Client: My target is a nucleotidyltransferase from unclassified Candidatus Dependentiae: MYFYQAATILPSCFLFCSCYADHYDNNLRGSVTDEITILNGKINIAPLIKAQRAFDEAVAKAQTQLERDGAIQRFEFTYELLWKMLKKVLAFKGLNINNPRDVFREAAKEHLIEDPKIWFEVIKKRNMTTHIYSEMYAKEIFEFLPHFQKQLSKIIDQIKNL

My starting design is an 82-residue minibinder: NEFSEDELEEIINSAFGEASRDLIEEGYSEEDQKKVLKLPDILYDALDDGASLDDFIKIAEEYYKKHPMFKKYKEYLEKAKQ

Co-folded model of the target and the binder:
């Protein structure tokens, strides 16, 4: 019932994120105040930071089963934005990497993260979200979310300085 | 049967999904279902250290010997070899 099939369109969500990046409505609506760029303006990380904020709020407010499911969906979306943004950062450095595990390995070599194994744990939990068939599995994932919040905050702080 | 790291990861994910669904349908307790979650963690650690599908099967066999509820997980991993 929870995470039945809607979450599995998140591979299509890569397209959604790409389309949203192409039509950056926050910049159009608010001039330039919502733009946060790195690498001399080449990469805009504002969408990732907005996703982080929405995710943090969802985790903090979640008390019901439905609210926990919502936080898990925001975890999925924020994770996808993060690894795709890291892929863009690495591509700027001339490294064309097309899968998440190698993105995190290379991010570690570039000193954007300390240990890729921390992010292999995140990948594992993200993969579990496609197979949530019971409240028990959703609870296991939700209990992991504070750890992801901490790791996400660390890597965002690192990439802000690029 | 040589599998890329990405293929091995997908095999772990698929085996986890099949096993956990079957355990729910068969009415296993939440405690036993939680034990099923331990095996994917162990397999991911092994994957990070370069384990092969044969290594996954050996790991799952040791778990099956101790806890017969892991039979479905082992069977799915063996099926992936073909």

What is the site like?

Consultant: It is mostly helical. The target presents basic R101, R105 and K124, acidic D102 and E140, polar N99, N127 and H131, and hydrophobic or aromatic F120, M128, I132, M136 and Y137. Every structure and outcome here is computed, with no binding measurements behind it.

Client: The first step changes the binder from P to W at position 40. What happens?

Consultant: It is expected to enhance affinity greatly and becomes the baseline, the design we build on. The starting binder cannot be placed reliably, whereas W40, in helix 2, rests against target K124, N127 and M128. The large ring probably supplies an anchor, and removing proline may also steady the helix.

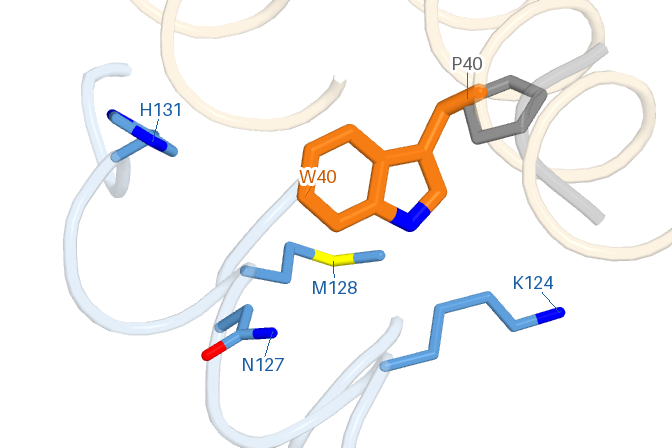
P to W at position 40 near target K124, N127, M128 and H131, with the old side chain gray, the new orange and target residues blue. The close-ups each come from a single predicted structure, whose polar contacts are dashed; some don't hold up in repeat predictions, and the text doesn't count them.

Client: What about E to Y at position 5 with E to W at position 9?

Consultant: The calculation strongly disfavors the pair. In helix 1, E5 forms salt bridges with target R101 and R105, and E9 hydrogen-bonds to target N127. With both aromatics, no reliable binding mode emerges. Lost charge or added bulk at either position could be responsible.

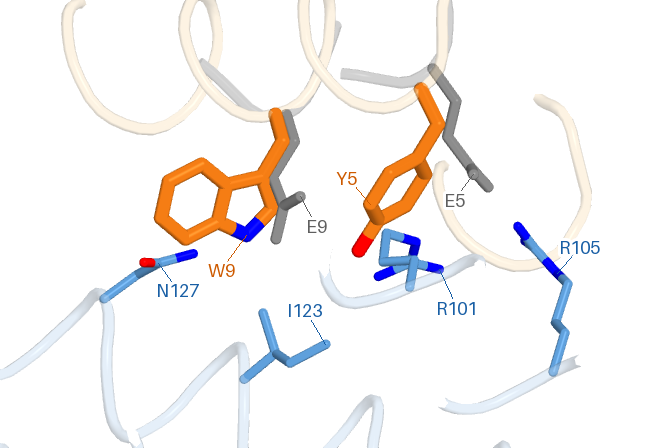
E to Y at position 5 and E to W at position 9, overlaid on the earlier pose by target R101, R105 and N127.

Client: And G to S at position 17?

Consultant: That is expected to reduce affinity. G17, in helix 1, grazes target H131 and Y133. Serine brushes only H131, and binder N13 loses its backbone hydrogen bond to that histidine, suggesting that even a small side chain disturbs the fit.

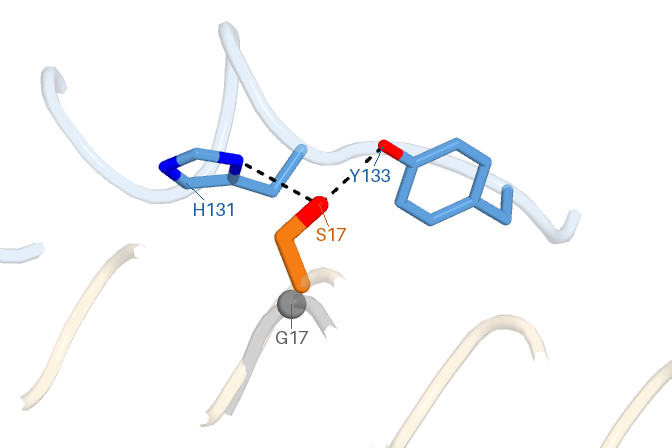
G to S at position 17, beside target H131 and Y133.

Client: How does N to D at position 13 fare?

Consultant: Predicted affinity is essentially unchanged, so the baseline keeps N13. Aspartate retains the backbone hydrogen bond to target H131 and exchanges packing on target N127 for packing and another hydrogen bond with H131. The trade appears even.

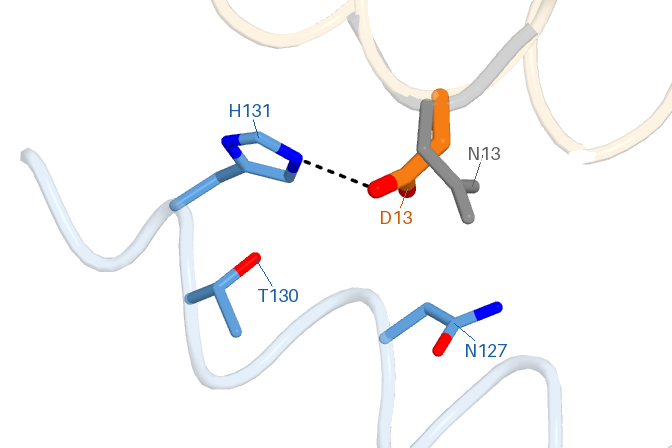
N to D at position 13, with target N127, T130 and H131.

Client: Suppose we combine E to D at position 5 and N to G at position 13?

Consultant: The calculation disfavors this step. The shorter D5 pairs with target R105 but no longer R101. G13 gives up the contact with target N127 and the bond to H131, which it only skims. Binder I24 also leaves target Y133. Either mutation could account for the decline.

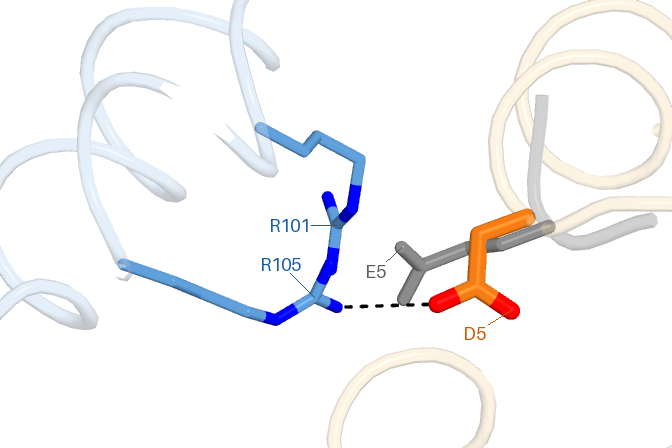
E to D at position 5, with target R101 and R105.

Client: What does G to T at position 17 do?

Consultant: It is expected to reduce affinity. Unlike glycine, threonine packs against target H131 and hydrogen-bonds to it, but binder N13 again loses its backbone bond there. A new contact can apparently cost more than it brings.

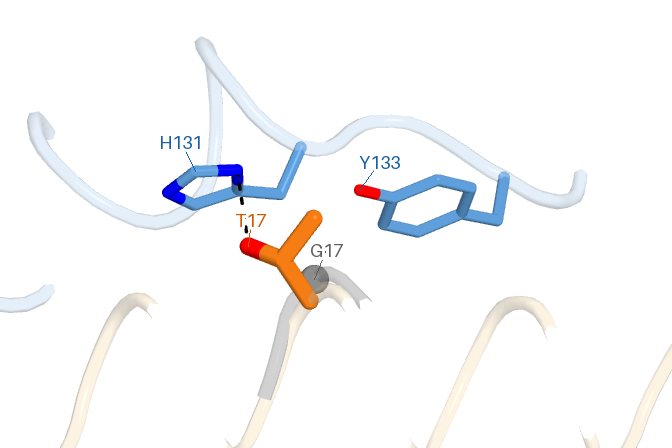
G to T at position 17, near target H131 and Y133.

Client: How about E to Q at position 5 with I to Y at position 24?

Consultant: Together they are disfavored by the calculation. Neutral Q5 makes a hydrogen bond to target R105 in place of the salt bridges. Y24 lies against target Y133, as isoleucine does, and binder E9 gains contact with target R101. The missing charge is a plausible cause, though it is not isolated.

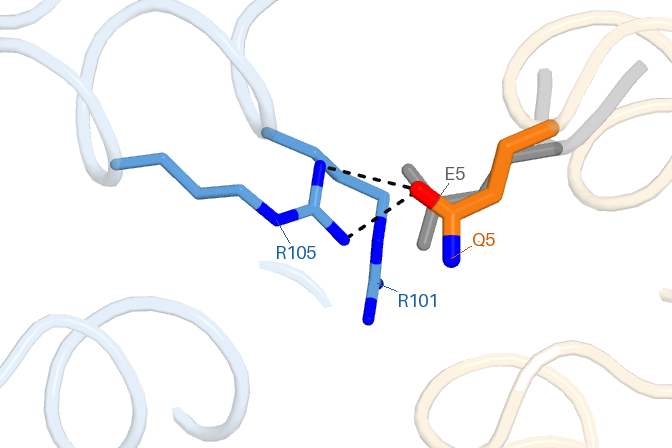
E to Q at position 5, beside target R101 and R105.

Client: And D to V at position 41 plus D to R at position 48?

Consultant: These mutations are expected to reduce affinity. In the baseline, helix 2 pairs D41 with target K124 and D48 with target R101. The variant sits differently, with V41 against target Q73 and R74, and R48 bridging to target E57. The two acids probably help set the binder's orientation.

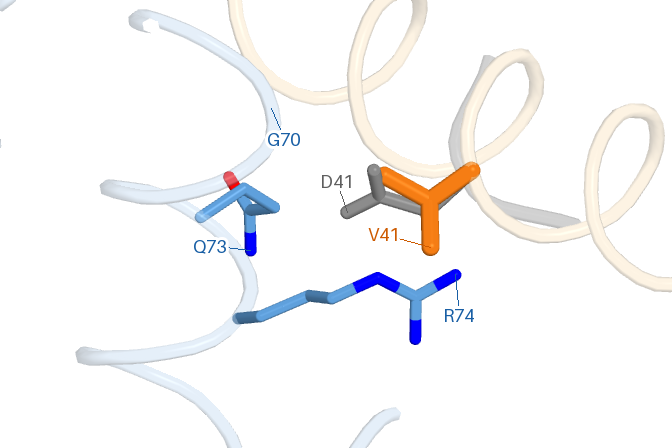
D to V at position 41 near target G70, Q73 and R74, with the old binder overlaid on the new pose.

Client: What comes of D to E at position 22 and E to A at position 26?

Consultant: The calculation favors them, and both enter the baseline. Neither helix 1 position holds a steady target contact before or after, so contacts don't explain the gain. Both new residues generally suit helices better, which might contribute.

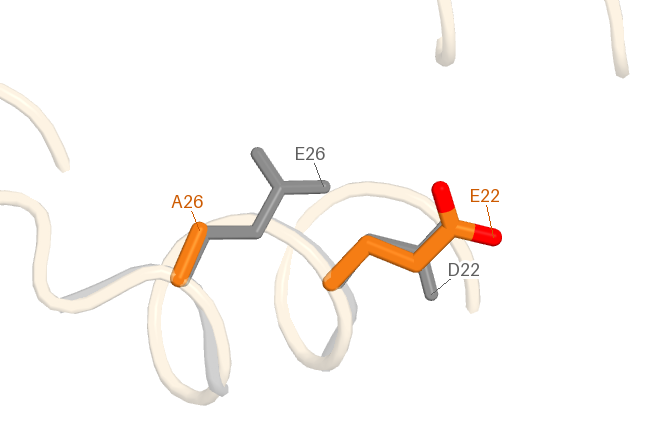
D to E at position 22 and E to A at position 26, with no target residue close enough to draw.

Client: What about D to E at position 6?

Consultant: This is expected to enhance affinity and is carried forward. D6 packs against target N99, while E6 touches it only lightly. That offers no clear explanation, although glutamate may stabilize helix 1.

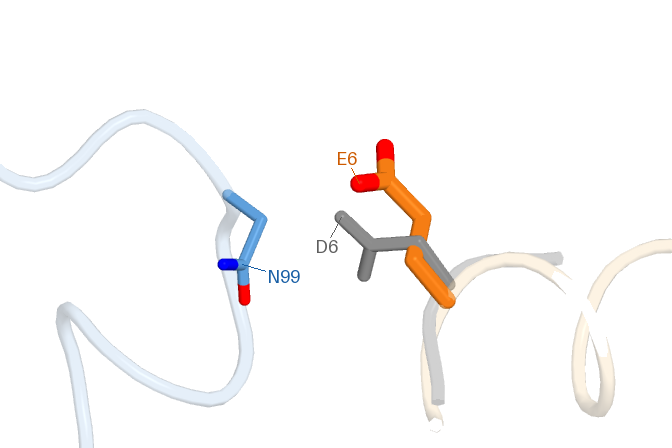
D to E at position 6, next to target N99.

Client: How do E to Q at position 5 and E to I at position 30 perform?

Consultant: They are strongly disfavored by the calculation. Q5 again trades its salt bridges for a hydrogen bond to target R105. I30 keeps the contact E30 has with target M136, but farther along helix 2, L37 parts from target E140 and L47 from target R101. The blame cannot be divided between the mutations.

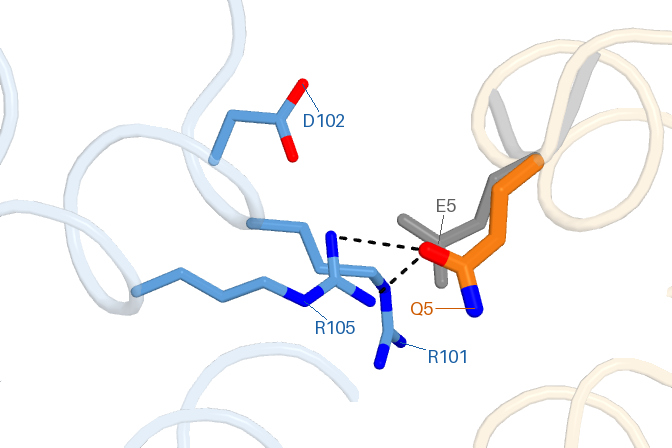
E to Q at position 5, with target R101, D102 and R105.

Client: And D to E at position 41?

Consultant: It is expected to reduce affinity sharply. The salt bridge to target K124 disappears, and E41 lies near the similarly charged target E140. Binder R21 and L37 also lose their packing on target Y133 and E140, respectively. Since the charge is unchanged, side-chain length seems to matter.

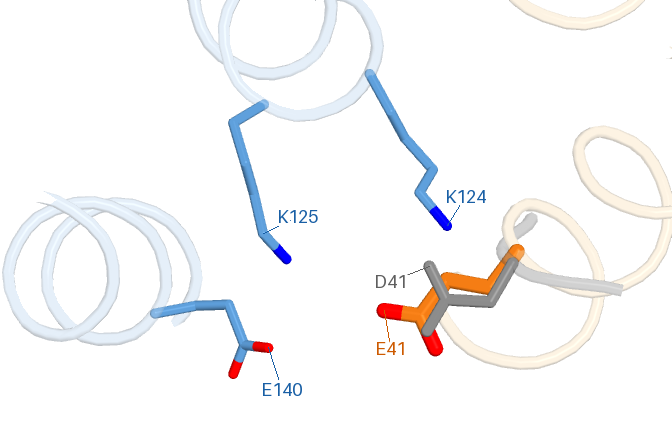
D to E at position 41, among target K124, K125 and E140.

Client: What does G to S at position 17 do on the present baseline?

Consultant: The calculation disfavors it here too. Where glycine makes only glancing contact, serine now hydrogen-bonds to target H131 and Y133. However, binder N13 loses both its packing on target N127 and its backbone bond to H131.

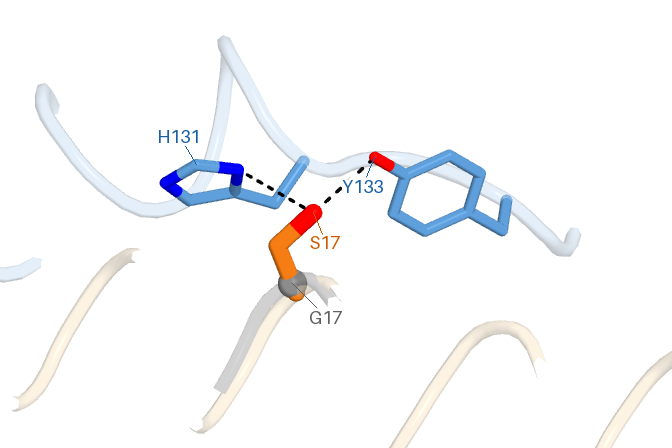
G to S at position 17, with target H131 and Y133.

Client: And G to D at position 17?

Consultant: That is expected to reduce affinity greatly. D17 packs and hydrogen-bonds with target H131, binder Q33 gains target M136, and binder D45 pairs with target K124. Yet binder N13 loses the same contacts as in the previous step. Serine, threonine and aspartate may all crowd a spot where glycine permits close approach.

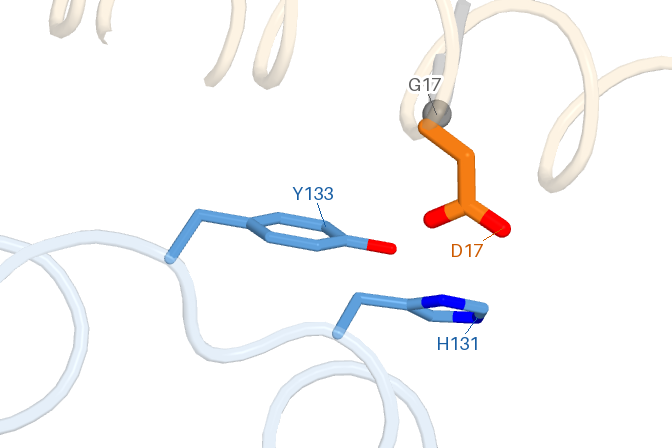
G to D at position 17 near target H131 and Y133, with the old binder overlaid on the new pose.

Client: What about I to E at position 24 with H to D at position 67?

Consultant: This pair is favored by the calculation and joins the baseline. E24 gives up isoleucine's contact with target Y133, and loop position 67 has no steady contact either way. Elsewhere, binder F16 moves from target H131 and Y137 to I132, and binder Q33 gains target M136. Binder N13 packs on target H131 but loses its backbone bond, so that bond seems dispensable here. The repacking may explain the gain, but neither mutation can be credited alone.

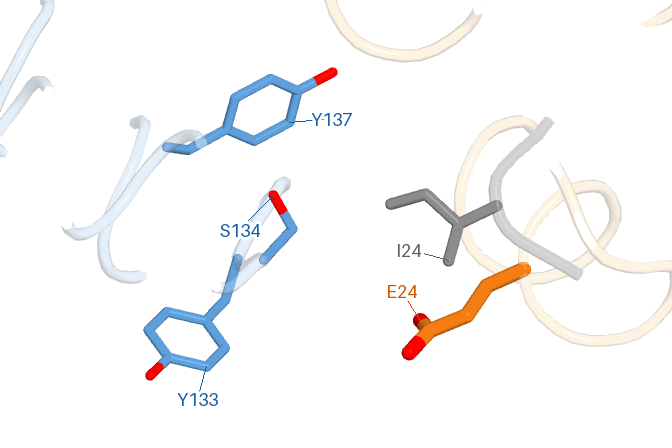
I to E at position 24, near target Y133, S134 and Y137.

Client: Which design is best overall?

Consultant: That baseline, which the calculation favors far above the start. It carries E6, E22, E24, A26, W40 and D67, and has a confidently predicted interface: NEFSEEELEEIINSAFGEASRELEEAGYSEEDQKKVLKLWDILYDALDDGASLDDFIKIAEEYYKKDPMFKKYKEYLEKAKQ

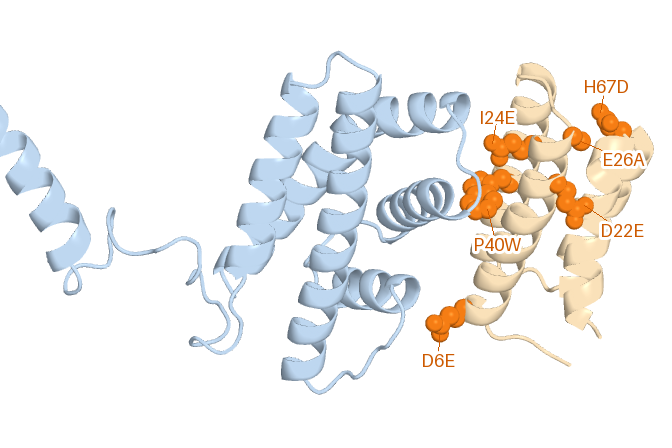
The final complex, with the target pale blue, the binder pale orange and the mutated side chains as orange spheres.

Client: So what does this target want from a binder?

Consultant: The predictions favor a hydrophobic center flanked by acids. Binder W40 lays a large aromatic ring against target K124, N127, M128 and I132, supported by binder F16, L37 and Y44, while binder E30, Q33 and K34 cover target M136. Binder E5, E9 and D48 pair with target R101, E5 also with R105, and the short acid D41 with target K124, despite E140 nearby. Position 13 accepts asparagine or aspartate, and position 17 does best as glycine.

The calculation argues against proline at 40, glutamate at 41, and serine, threonine or aspartate at 17. It also discourages replacing E5, E9 or D48, though that evidence comes only from paired mutations.